# Side-chain changes in a nanobody designed against a Clostridium DUF1659 protein

## The starting design

The target was a DUF1659 domain-containing protein from Clostridium, and the binder was a 119-residue nanobody.

Target sequence: MANSTISKSLLSLKVIVGKDEKGKDKFKKVRIGFLEDGADDSKIYEVSKEIEKFLSYPLGEIVKENTYSIEK

Starting nanobody: EVQLVESGGGVVQPGGSLRLSCAASGSISGLRVTAWYRQAPGKQRELVALISDSGIASSADSVKGRFTISRVNAKDTVYLQMNSLRPEDTALYYCYMLLLGRYSASVYWGQGTLVTVSS

Computed backbone of the complex, before any changes:
């Protein structure tokens, strides 16, 4: 039997850096670092809003990217 | 329970260089964002540079190309290399850490190190 397990979770912030040719928001993804296993989403949100204060651009989206290992 | 200790400040001539260090100690577990701020007399504290755990580094426009933030692997020490210093860079420089653990989000400040750029 094979199972997938999370091997790491990456926190990234998508910031709005302008408009494209059609007037839609243009994003840049900024990788912040790896989250501890089971990190609380409300605390991730809290920290991301603190980081937004340091950015030149408004925060558009908070992204958690999980990498899975598939094992027997 | 994190303590941040800055060092490396001093008096330097315009055009000179300094390297600031921020050493972190205590219980450090989780995602870290470390930054340098500065506060000149009569001005508000402003972000100078930041570095994430992933190594993504950013500098304020006022110092871009002159200041570089970096981190030494395996140790909780962050550096600010300041080149081509100008009198307007004179300020008290603070280390800042944002620490995201499993159930906590915490902010820590150092006490500051003074940089004076004058003839």

All structures and effects on binding were computed, and none was tested experimentally. Residues are numbered sequentially along each chain, without antibody-specific numbering.

The nanobody's CDR2 loop lay along a target strand, where binder S52, D53 and S54 hydrogen-bonded to the backbone of target R31 or I32. In CDR1, binder L31 packed against target L11, I32, G33 and F34. CDR3 placed L98 and L100 on a target helix and R102 on the loop preceding it. Farther along that helix, target F54 met binder Y37, L47, L50 and Y96.

Each candidate was built from, and compared with, the baseline, meaning the best design up to that point.

## The target's loop and adjoining strand

In our computational screen, changing R to K at binder position 102 was predicted to leave binding about the same. Lysine kept the packing on target G38 and the backbone pairing with D40, while a hydrogen bond to D37 gave way to one with E36. Either long, basic residue appeared to suit this acidic loop, and the baseline kept arginine.

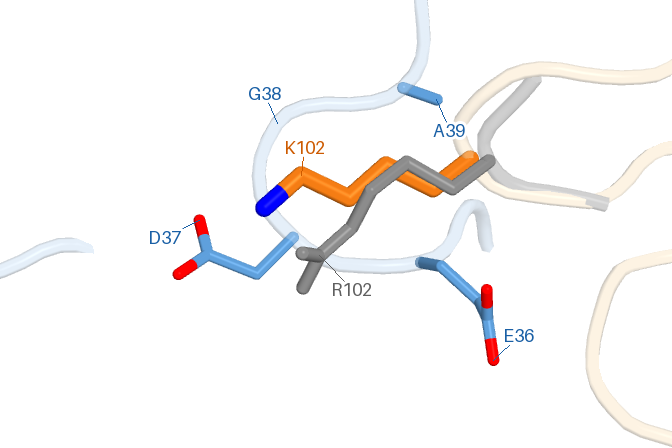
R to K at binder position 102 near target E36, D37, G38 and A39, with the old side chain gray, the new one orange and target residues blue. These views use one predicted model apiece and draw its polar contacts as dashes; the text counts only contacts that most of the models share.

The candidate containing S to D at position 52 and L to T at position 100 was predicted to bind far more loosely and was dropped. It could not be placed reliably on the target. Binder S52 had contacted target I32, and binder L100 had covered target L35, K43, I44 and V47. A charge beside I32 or a small polar residue on that greasy patch could each have been costly.

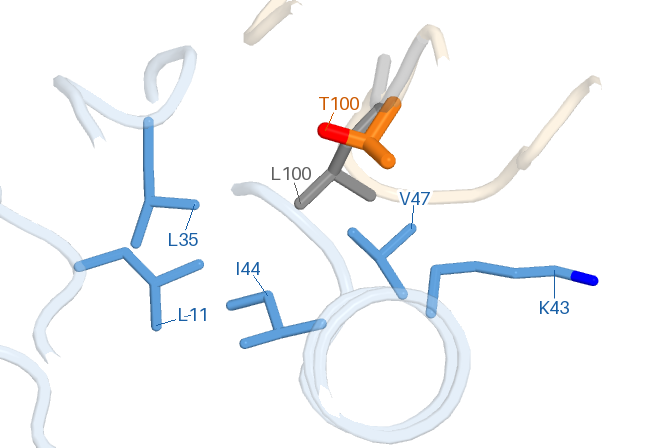
L to T at position 100, with the variant laid onto the earlier design's pose, near target L11, L35, K43, I44 and V47.

With G to S at position 30 and G to I at position 101, predicted binding fell below the baseline, and neither change was kept. The backbone of binder G30 had hydrogen-bonded to target E36, while binder G101 had only grazed target E36 and A39. Replacing glycine can strain a loop, but no dependable complex emerged to show which change mattered.

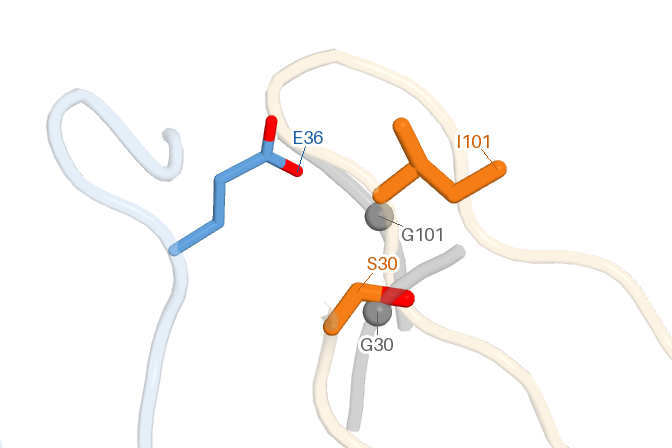
G to S at position 30 and G to I at position 101, with target E36.

Changing S to A at position 54 was predicted to strengthen binding, and this candidate became the baseline. Alanine gave up serine's hydrogen bond to the backbone of target R31, but packed against R31 and I32 and preserved the backbone pairing with I32. Binder R102 also gained contact with target A39. A methyl group evidently suited this strand better than a hydroxyl, perhaps because it costs less to remove from water.

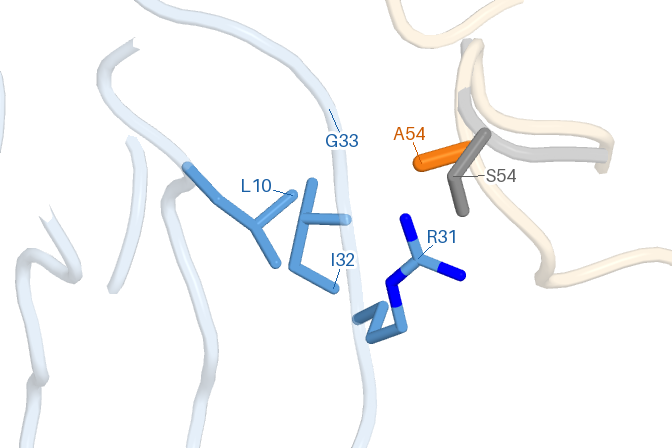
S to A at position 54, beside target L10, R31, I32 and G33.

## The helix face and the strand beside it

The sequence containing L to T at position 98 bound more loosely in the predictions and was set aside. Leucine had packed on target V47, which the shorter, more polar threonine scarcely reached. Binder A105 gained contact with target K43, and binder R102 lost target A39. Reduced nonpolar coverage of the helix was the likely cost.

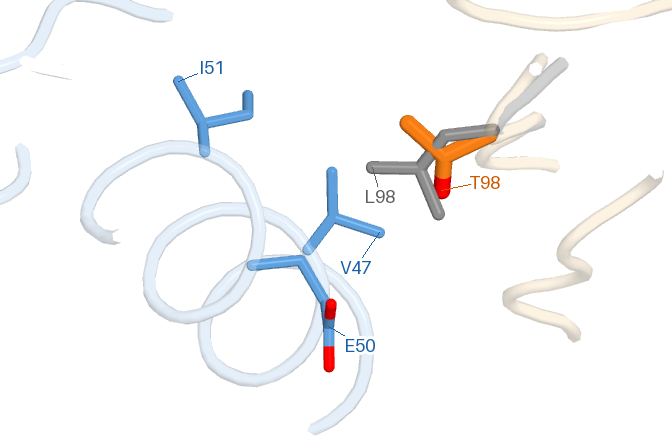
L to T at position 98, facing target V47, E50 and I51.

For S to V at position 52, predicted binding was level with the baseline, which retained serine. Valine still packed on target I32 but could not hydrogen-bond to its backbone, and binder R102 again lost target A39. The hydrogen bond thus seemed replaceable by nonpolar contact.

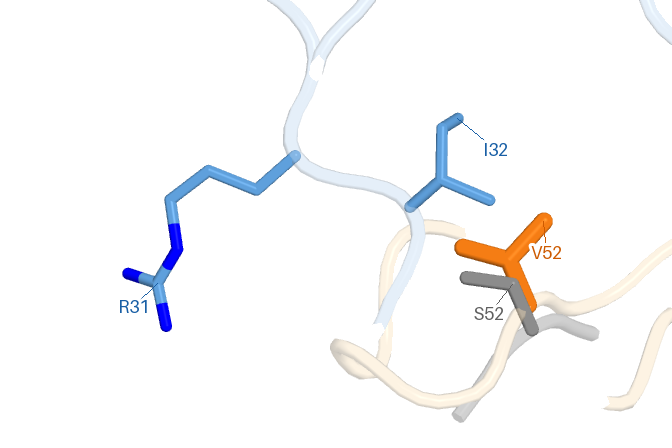
S to V at position 52, next to target R31 and I32.

Combining S to G at position 52 with L to K at position 98 was predicted to weaken binding, so the baseline stood. Glycine lost the hydrogen bond and nearly all contact with target I32. Lysine still lay against target V47 and added packing and a salt bridge with E50. That ion pair did not rescue the candidate, although the loss could not be assigned to either change alone.

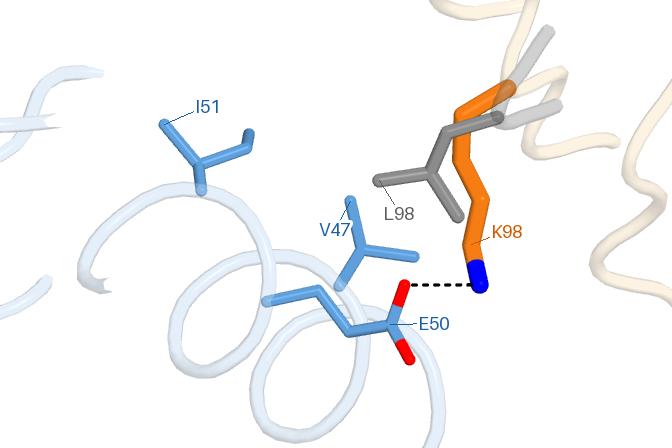
L to K at position 98, with target V47, E50 and I51.

The candidate containing L to K at position 31 was predicted to bind far more loosely and was discarded. Leucine had nestled among target L11, I32, G33 and F34, whereas the lysine version had no well-defined bound position. This largely nonpolar site probably offered nothing to compensate a buried charge.

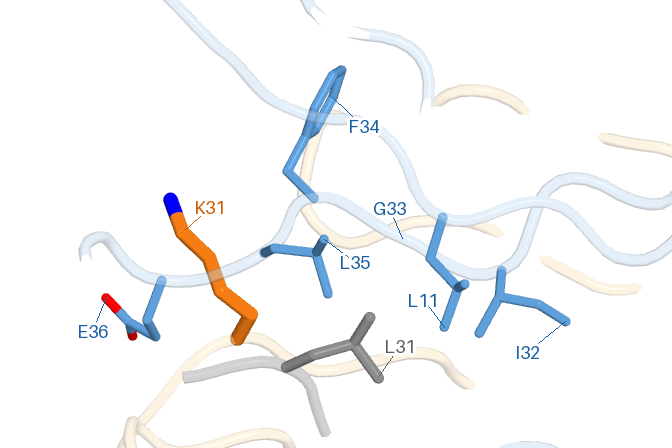
L to K at position 31, among target L11, I32, G33, F34, L35 and E36.

With L to F at position 50 and G to R at position 101, predicted binding rose, and both changes entered the baseline. Phenylalanine kept leucine's contact with target F54 and extended to L55. Arginine only brushed target E36, much as glycine had. Binder V33 also gained target F54, and binder R102 gained a backbone hydrogen bond to target E36. Aromatic packing and added positive charge near the acidic loop were both plausible contributors, but neither was tested alone.

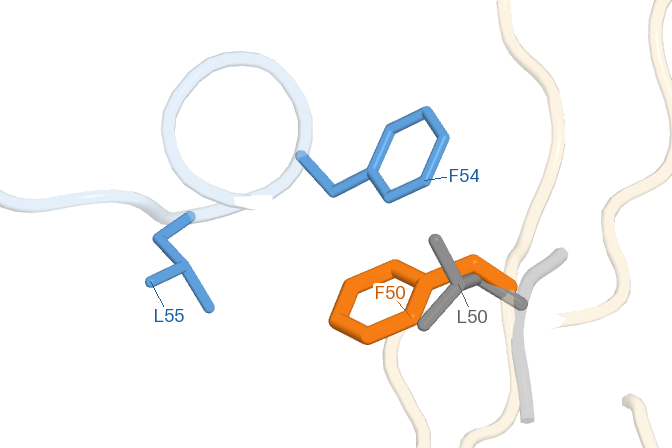
L to F at position 50, against target F54 and L55.

## The rim of the interface

On this new baseline, R to K at position 102 was again predicted to make little difference, and arginine stayed. Lysine lost the hydrogen bond to target D37 but retained the contacts with E36, G38, A39 and D40. The hydrogen bonds that persisted involved the binder's backbone, which may explain the tolerance.

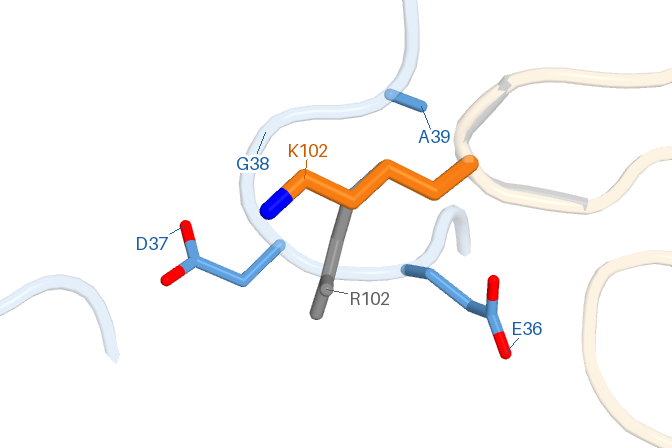
R to K at position 102, along target E36, D37, G38 and A39.

The sequence containing A to I at position 105 bound about as tightly as the baseline in the predictions and was not adopted. Isoleucine packed on target K43, E46 and V47, which alanine had hardly reached, and binder Y103 gained target D40. Covering these mostly charged residues with a hydrophobic group apparently offered little.

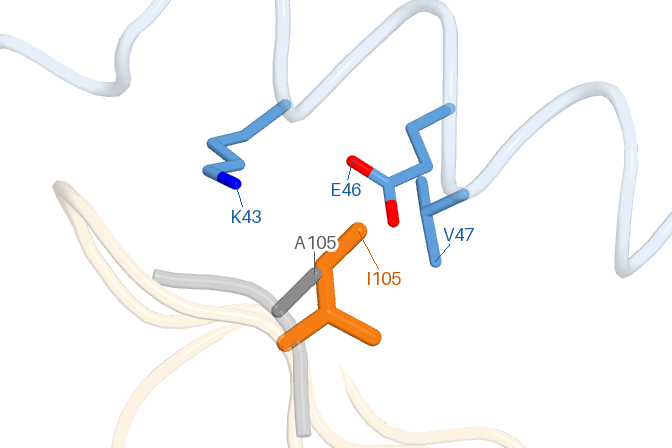
A to I at position 105, over target K43, E46 and V47.

For S to K at position 58, predicted binding was flat, and the baseline was unchanged. Serine had made no lasting contact, while lysine hydrogen-bonded to target S56. Such a peripheral bond probably gained little over bonding to water.

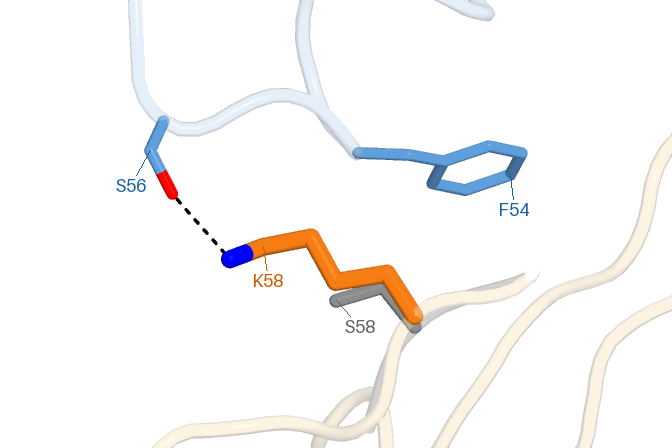
S to K at position 58, near target F54 and S56.

## The nonpolar surface from strand to helix

Changing L to Y at position 98 was predicted to weaken binding greatly and was not carried forward. Tyrosine kept contact with target V47 and added E50. Elsewhere, binder L31 gained target L35 and binder R102 lost target A39. These contacts did not explain so large a loss, although the bulky ring may have fitted poorly against the helix.

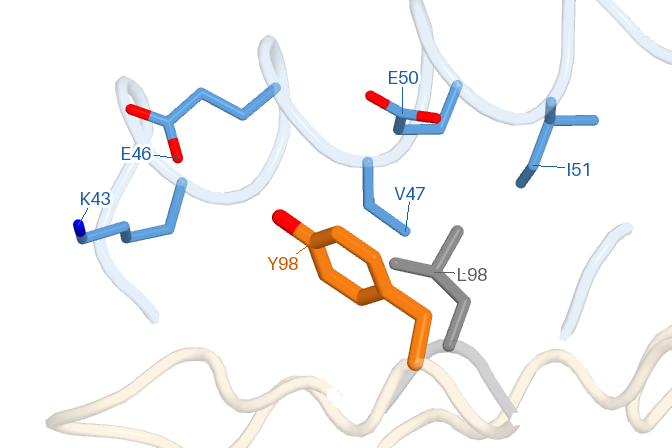
L to Y at position 98, with target K43, E46, V47, E50 and I51.

The candidate containing L to W at position 31 and V to F at position 33 was predicted to bind far more loosely and was abandoned. Tryptophan lost target L11 while reaching L35, V47 and I51, and phenylalanine kept valine's contacts with target I51 and F54. In CDR2, binder A54 lost its packing on target R31 and I32, and binder I56 lost target V30. Together, the larger side chains may have pushed CDR2 away from the strand.

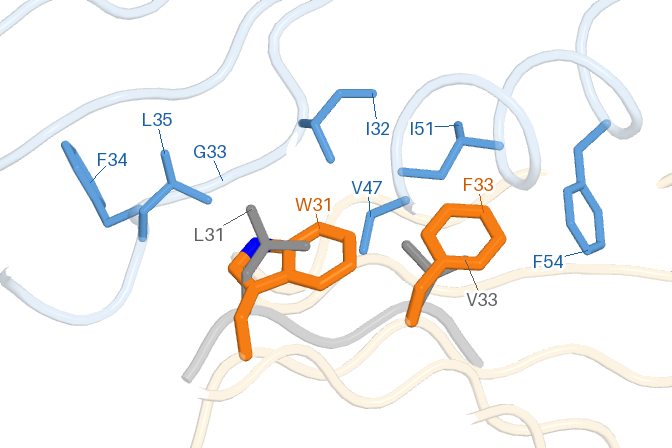
L to W at position 31 and V to F at position 33, with target I32, G33, F34, L35, V47, I51 and F54.

With L to Y at position 31 and A to S at position 105, predicted binding dropped far below the baseline, and neither change was retained. No reliable bound arrangement was found. Because binder A105 had made only marginal contact and had tolerated isoleucine, losing the well-packed binder L31 was the likelier cause.

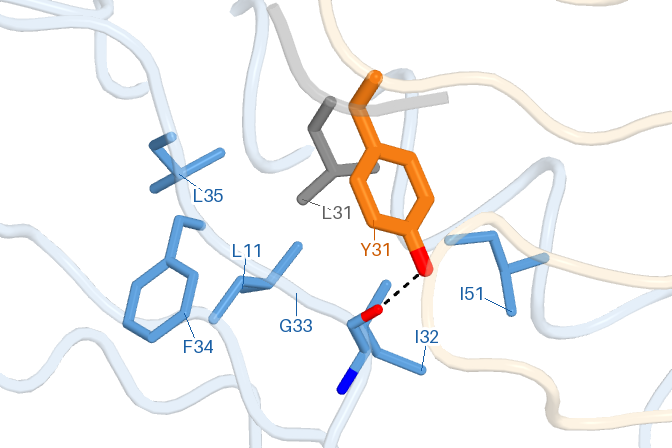
L to Y at position 31, among target L11, I32, G33, F34, L35 and I51.

Changing L to I at position 100 was predicted to weaken binding, so leucine remained. Of target L35, K43, I44 and V47, isoleucine packed only on V47. Binder L31 picked up target L35, while binder R102 lost target A39. The two side chains are equal in size, so branching nearer the backbone probably limited isoleucine's reach.

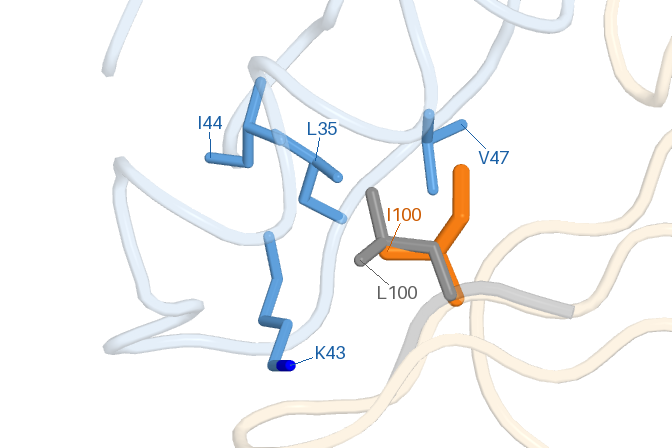
L to I at position 100, facing target L35, K43, I44 and V47.

The sequence containing S to L at position 52 was predicted to bind more tightly and became the baseline. Like valine, leucine packed on target I32 without serine's hydrogen bond. This time, binder D53 also gained packing on target G33 and a hydrogen bond to the backbone of F34. Binder A35 reached target F54, although binder I56 lost target V30. The longer nonpolar side chain may have seated CDR2 better than either serine or valine.

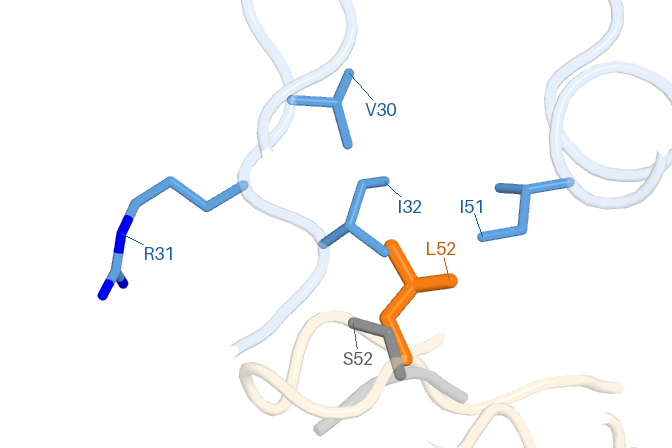
S to L at position 52, with target V30, R31, I32 and I51.

## The final design

The best design carried L to F at position 50, S to L at position 52, S to A at position 54 and G to R at position 101. It had a confidently modeled interface and was predicted to bind far better than the starting nanobody.

Final nanobody: EVQLVESGGGVVQPGGSLRLSCAASGSISGLRVTAWYRQAPGKQRELVAFILDAGIASSADSVKGRFTISRVNAKDTVYLQMNSLRPEDTALYYCYMLLLRRYSASVYWGQGTLVTVSS

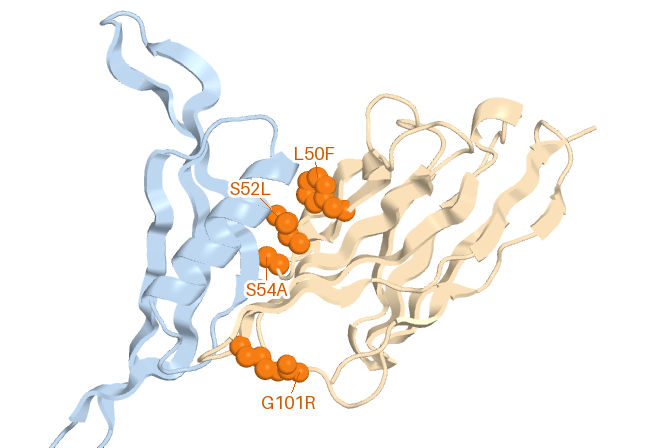
The whole final complex, with the target pale blue, the binder pale orange and side chains that differ from the start as orange spheres.

## What the target wants from a binder

The predictions favored closely fitted nonpolar side chains across the target's strand and helix. Leucine was preferred at binder position 31 against target L11 and I32 to F34, at position 98 against target V47, and at position 100 against target L35, K43, I44 and V47. Every candidate that replaced one of these leucines fared worse, whether with a charged, smaller, aromatic or differently branched residue, though several also carried a second change.

Along the strand, the models favored leucine at binder position 52 and alanine at 54, with the backbones of positions 53 and 54 paired to target I32. Target F54 was enclosed by nonpolar and aromatic groups, including binder F50, whose apparent benefit was never separated from that of binder R101. The acidic loop accepted arginine or lysine at binder position 102.

Extra contacts at binder positions 58 and 105 brought no predicted gain. The predictions argued against sacrificing the central leucines for added bulk or a salt bridge.